# Mutating a minibinder against a molybdopterin synthase subunit

The target is the molybdopterin synthase sulfur carrier subunit from Actinomycetes.

Target sequence: MADGTKAVEVRYFAAAEAVTGIRSEVVHLTARADLRELRTVLVDRHGPDLGRILAVAGYLLGPAADGRGDGEFTRELSTKVGARVDVMPPFAGG

Starting binder: MPELSPEEFREFLEYFGDSLLSEAERIFGDASASPDEAAAEFYRFLSRVVRAFRRELRRRAAQ

In silico complex, binder last:
Amino acid sequence: MADGTKAVEVRYFAAAEAVTGIRSEVVHLTARADLRELRTVLVDRHGPDLGRILAVAGYLLGPAADGRGDGEFTRELSTKVGARVDVMPPFAGG
Amino acid sequence: MPELSPEEFREFLEYFGDSLLSEAERIFGDASASPDEAAAEFYRFLSRVVRAFRRELRRRAAQ
Repeated sequence: MADGTKAVEVRYFAAAEAVTGIRSEVVHLTARADLRELRTVLVDRHGPDLGRILAVAGYLLGPAADGRGDGEFTRELSTKVGARVDVMPPFAGG
Repeated sequence: MPELSPEEFREFLEYFGDSLLSEAERIFGDASASPDEAAAEFYRFLSRVVRAFRRELRRRAAQ
């Protein structure tokens, strides 16, 4: 059985881009990764300033491997991730 | 065709407002793109965001 990892493209918007200093990167997660695993990996890479942003962010998920689920938006960390995740901090005025 | 209530529209802006502004600044600030190219790129992003929000609204209505 393959316990491999999968490549997930992470794109950063607004305050997340400002804190990380990059628009995007590829991270490797377990094949069954959810947003909780993603958050742990990103905080390990970028530190607690990103962690504070991720605590309030929403996530726009890219398509599943079979092309279904295109454009799902969620804040539920138990949601499984596909090939792309857009990190979207909420509007700063609120 | 579903219209957004004022409350739903406020929520849309809460989720996506800063990201839309950030992406618009990137796209329309790129001097190498024509206005038509910039508009098309932004519409693709906006469409993806709108579809995701409408999917969430449909999910709530089904509960």

All structures and outcomes here are computed predictions, and none has been confirmed by experiment.

## Around the target's F13 and M88

What does F45H, in the binder's second helix, do?

Result: The predicted effect is strongly negative. The binder's F45 rests against the target's F13 and M88, and with histidine there the binder cannot be placed reliably. A smaller, more polar ring probably suits this hydrophobic patch poorly. The starting sequence remains the working design.

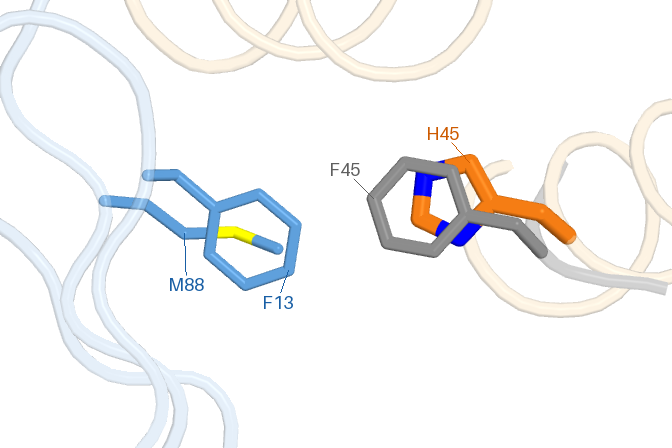
F45H beside the target's F13 and M88, with the old side chain in gray, the new one in orange and target residues in blue. Only one of the repeated predictions is pictured each time, with dashes for its possible hydrogen bonds; a bond that most other predictions lack is treated as absent in the text.

How does the binder fare with S22M/E23A in its first helix?

Result: It is predicted to bind far more weakly, and both mutations are dropped. S22 touches the target's A14 and hydrogen bonds to its backbone, while E23 lies against the target's F13 and forms a salt bridge with its R23. Neither replacement can make those polar bonds, which may be why no dependable pose emerges, but their effects cannot be separated.

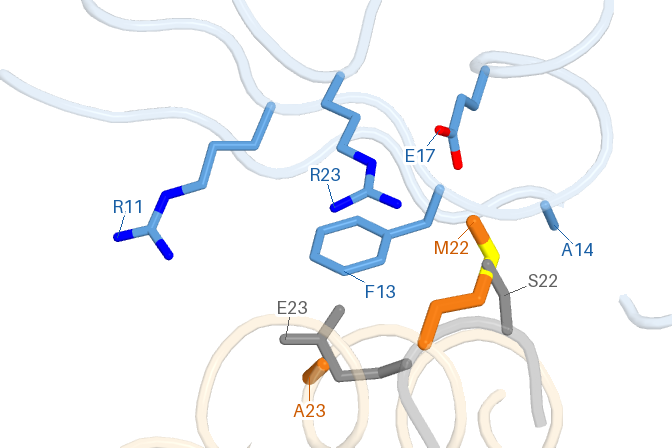
S22M/E23A with the target's R11, F13, A14, E17 and R23.

## The target's C-terminal loop and the binder's periphery

What happens with E14F in the first helix?

Result: The predicted effect is positive, and E14F enters the working design. Position 14 keeps its backbone-to-backbone hydrogen bond with the target's F91, and the new ring settles against the target's P90. Aromatic rings pair well with proline, a plausible source of the gain. The binder's Y15 also picks up a hydrogen bond to the target's R75.

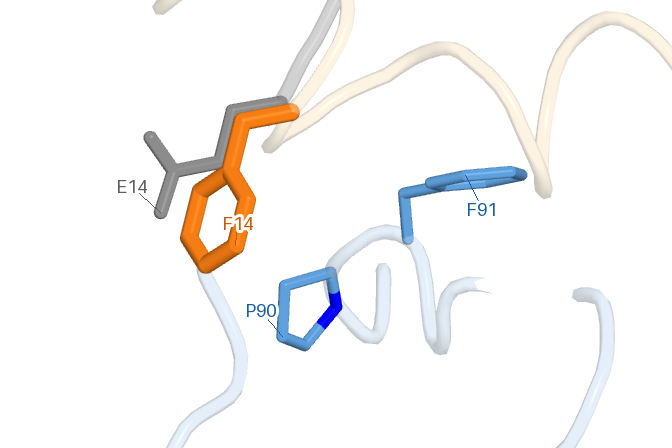
E14F next to the target's P90 and F91.

What about L4F/D36G, in the binder's opening loop and second helix?

Result: This design is expected to be a stronger binder, and both mutations are carried forward. Neither position touches the target consistently before or after, so the contacts do not explain the gain, and neither mutation can be credited alone.

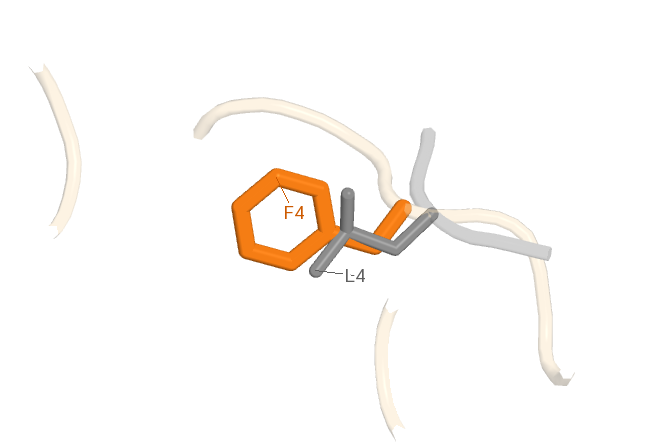
L4F, with no target residue near enough to draw.

## The binding face of the first helix

What follows from F14L/F16E?

Result: Predicted binding is much weaker, so the working design stands. The binder's F14 lies on the target's P90, and its F16 on the target's F73 and M88; the mutant has no convincing docked position. Putting a charge against hydrophobic residues at position 16 is a likely cost, though losing the ring at 14 may contribute.

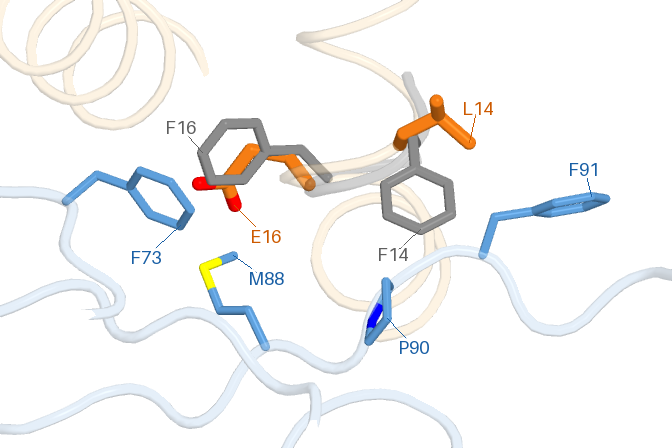
F14L/F16E with the target's F73, M88, P90 and F91.

Does S22T, which adds a methyl group, make a difference?

Result: The predicted effect is negative, and serine stays. Threonine still touches the target's A14 but loses the hydrogen bond to its backbone. The binder's S19 and R26 also stop packing against the target's M88 and R23, respectively. The branched side chain may nudge the helix out of a close fit.

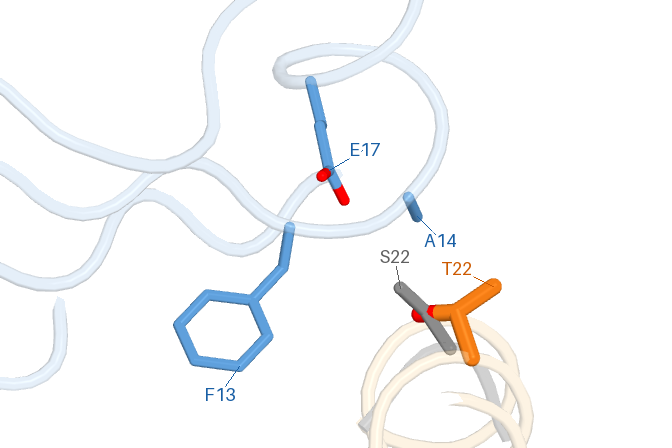
S22T near the target's F13, A14 and E17.

How does Y15W, an exchange of aromatic rings, turn out?

Result: The design is expected to be a far weaker binder and is set aside. The binder's Y15 sits against the target's F73 and R75, whereas tryptophan leaves the binding arrangement uncertain. Its larger double ring probably does not fit the space.

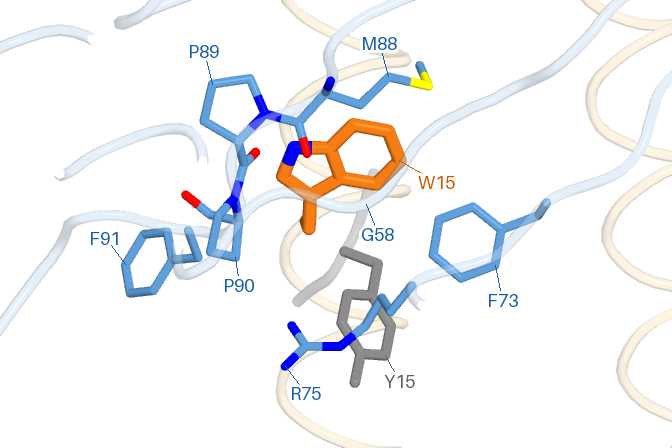
Y15W among the target's F73, R75, M88 and P90.

And when Y15W is paired with a second-helix mutation, as Y15W/R51Y?

Result: The predicted effect is again strongly negative, and neither mutation is kept. Besides altering the contact at 15, this removes the charge that R51 uses in a salt bridge with the target's D70. No reliable complex is modelled. Y15W alone does similar damage, so little can be inferred about R51Y.

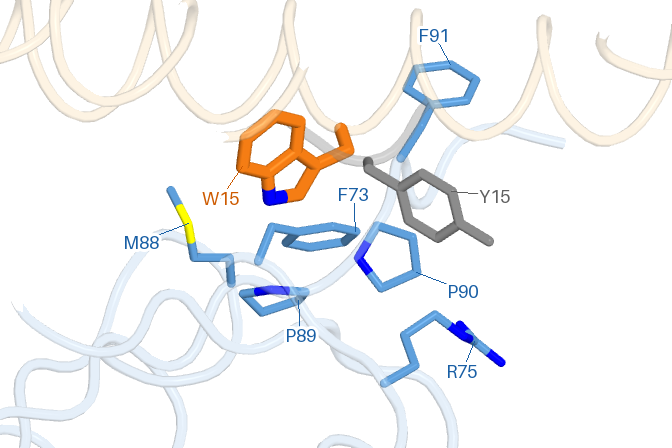
Y15W from the paired design, with the target's F73, R75, M88 and P90.

## Around the target's F73 and M88

What does E56Y bring to the second helix?

Result: The binder is predicted to bind more tightly, and E56Y joins L4F, E14F and D36G in the working design. Both glutamate and tyrosine lie against the target's F73. The partner is unchanged, but an aromatic ring is probably a better neighbour for it than a carboxylate.

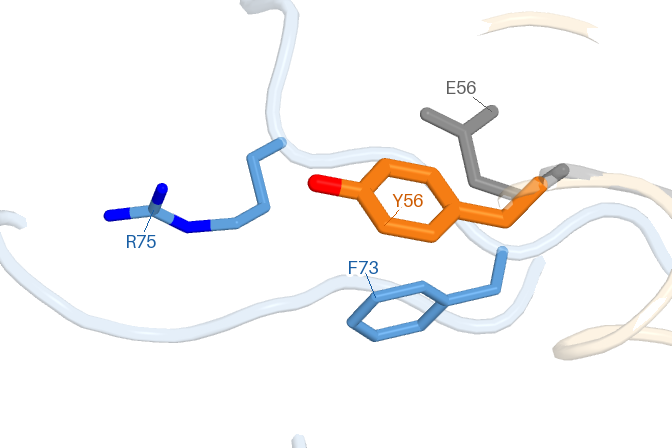
E56Y beside the target's F73 and R75.

What if Y15M puts a flexible side chain in place of the ring?

Result: Predicted binding is about the same, and tyrosine is retained. Methionine keeps contact with the target's F73, gives up the packing and hydrogen bond with its R75, and reaches its P90. The binder's F14 also gains packing against the target's F91. These nonpolar contacts may offset the losses.

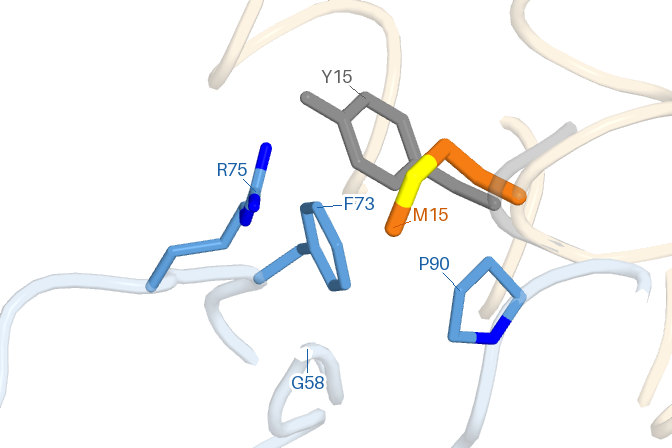
Y15M with the target's G58, F73, R75 and P90.

How does S19Y, in the middle of the first helix, affect the design?

Result: It is predicted to bind much more weakly, so serine stays. S19 fits against the target's F13 and M88. Tyrosine keeps those contacts, adds the target's L60 and D86, and hydrogen bonds to its R11 and D86. However, the binder's D18 and S22 lose their hydrogen bonds to the target's backbone at A92 and A14. The bulky ring seems to shift the helix, costing more than the new contacts repay.

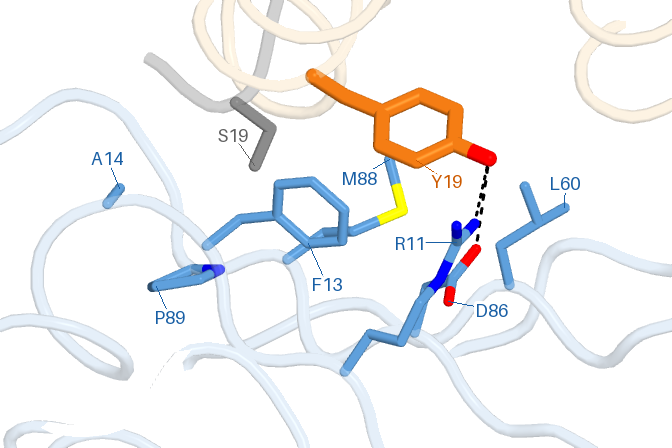
S19Y among the target's R11, F13, L60, D86 and M88.

## The binder's loops and helix surfaces

Do the loop mutations F4L/S32E matter?

Result: The predicted effect is neutral, and the pair is not adopted. Neither position has a lasting contact with the target, although the binder's R55 gains a hydrogen bond to the backbone of the target's D70. Restoring leucine without apparent cost hints that F4 is dispensable, but S32E clouds the comparison.

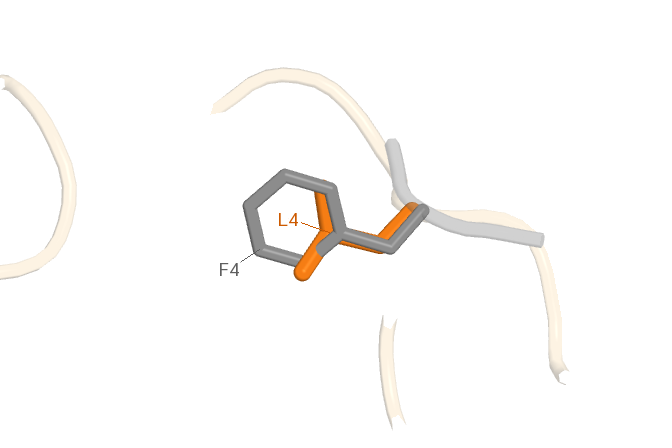
F4L, with no target residue within drawing range.

What comes of F16L/R55P, one mutation in each helix?

Result: A much weaker binder is expected, and the working design is unchanged. F16 normally meets the target's F73 and M88, and R55 forms a salt bridge with the target's D70; the mutant finds no trustworthy pose. Leucine may underfill the hydrophobic site and proline may disrupt the helix, but this design cannot tell the two apart.

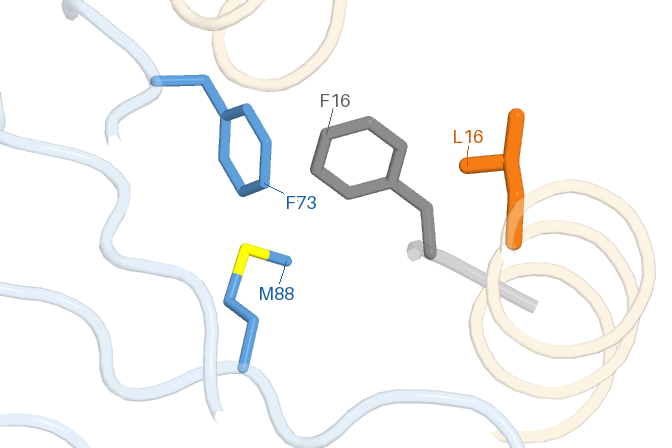
F16L facing the target's F73 and M88.

How do Y15M/S19W behave together?

Result: Their predicted effect is strongly negative, and both are discarded. Y15 contacts the target's F73 and R75, and S19 its F13 and M88, but the mutant's placement is too uncertain to assign contacts. Since Y15M alone is neutral, S19W is the likely cause, consistent with limited room at position 19.

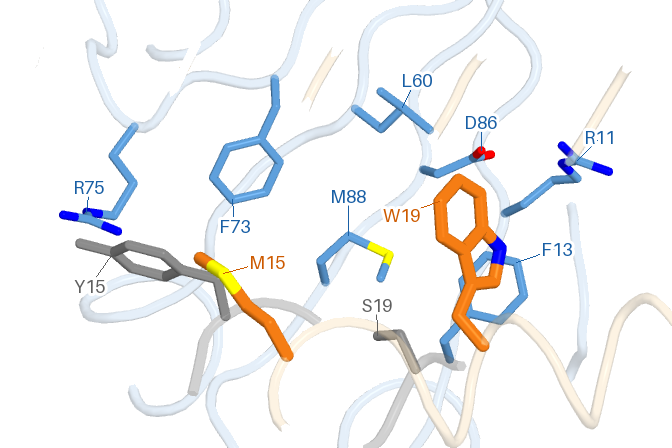
Y15M/S19W with the target's F13, L60, F73, R75 and M88.

What does removing a charge with E8Q do?

Result: Predicted binding barely changes, and E8 stays. This position, early in the first helix, makes no steady contact with the target as either residue.

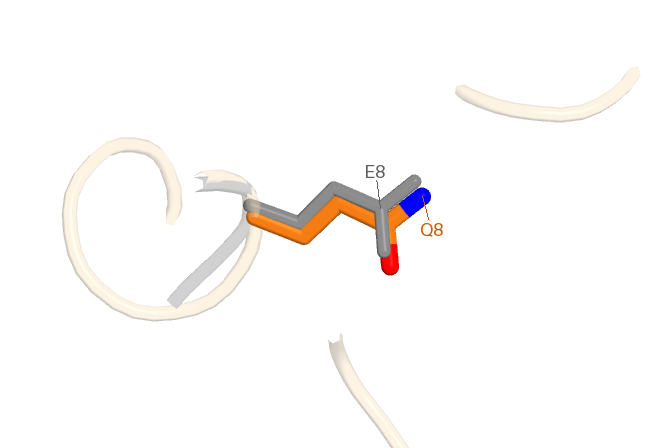
E8Q, with no target residue close enough to show.

What is the effect of F16N?

Result: The design is predicted to bind far more weakly and is not kept. A small polar amide replaces the ring that lies against the target's F73 and M88, and the binder no longer docks in a well-defined way. This single mutation isolates position 16 and suggests that its hydrophobic packing is central.

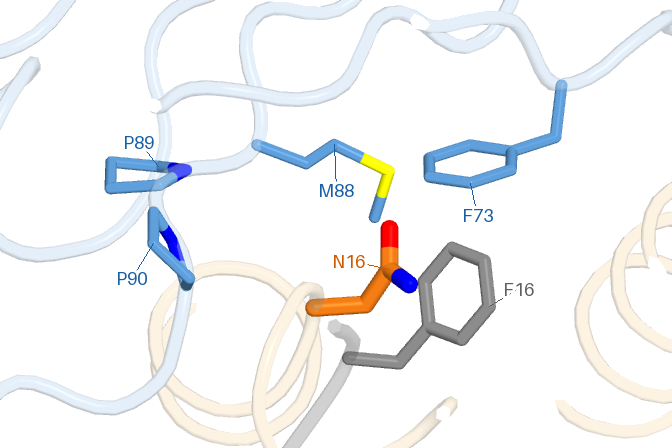
F16N near the target's F73, M88, P89 and P90.

## The second helix and the target's D70 region

What happens when R55Q neutralizes an arginine?

Result: There is no clear predicted effect, and R55 is retained. Arginine lies against the target's D70 and forms a salt bridge with it, while glutamine makes no persistent contact. The bridge may be worth little, as is common when water competes for the charges.

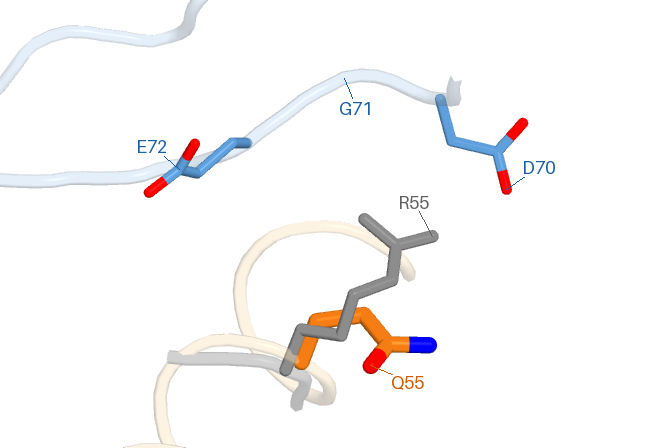
R55Q beside the target's D70, G71 and E72.

How does the design respond to R48L/R59H?

Result: It is expected to bind about as well as before, and neither mutation is adopted. R48 sits near the target's like-charged R11 and R84, whereas leucine touches the target's L60 and P63. Histidine loses R59's salt bridge with the target's E72 and its hydrogen bond to the target's F73 backbone. A gain and a loss may cancel, or both may be small.

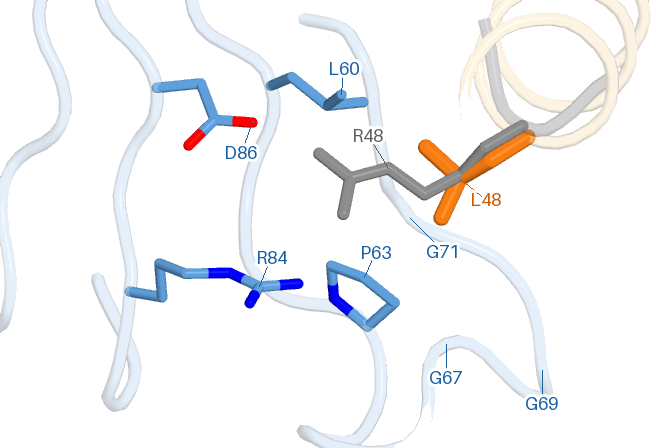
R48L among the target's L60, P63, R84 and D86.

What does reversing a charge with R51E do?

Result: Predicted binding is essentially unchanged, and R51 stays. Glutamate loses the packing and salt bridge with the target's D70, while the binder's R55 gains a hydrogen bond to that residue's backbone, perhaps compensating.

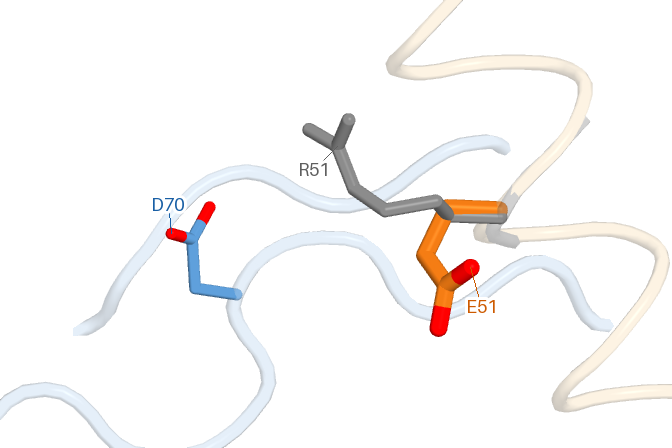
R51E next to the target's D70.

## The interface as a whole

The best design carries L4F/E14F/D36G/E56Y. It is predicted to bind far more tightly than the starting binder, and its interface is modelled with confidence.

Final sequence: MPEFSPEEFREFLFYFGDSLLSEAERIFGDASASPGEAAAEFYRFLSRVVRAFRRYLRRRAAQ

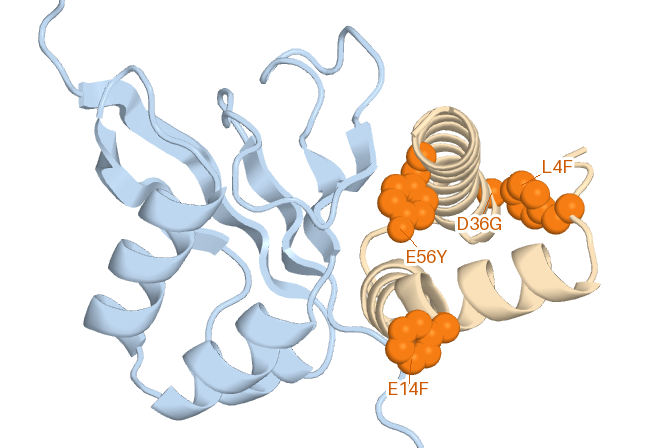
The final complex, with the target in pale blue, the binder in pale orange and the side chains changed by L4F/E14F/D36G/E56Y as orange spheres.

What does this target want from a binder?

The predictions favor a hydrophobic centre in which the binder's F16 and F45 cover the target's F13, F73 and M88. They also favor aromatic rings over glutamate at binder positions 14 and 56, against the target's P90 and F73. Position 15 accepts tyrosine or methionine.

Along the first helix, they favor small residues at 19 and 22. Serine at both appears to let the binder's D18 and S22 hydrogen bond to the target's backbone. The binder's salt bridges to the target's D70, from R51 and R55, can each be lost with little predicted change.

The changes to avoid are polar residues at 16 or 45, tryptophan at 15, large rings at 19 and threonine at 22. Added contacts need not improve predicted binding when they displace the ones that seat the helix.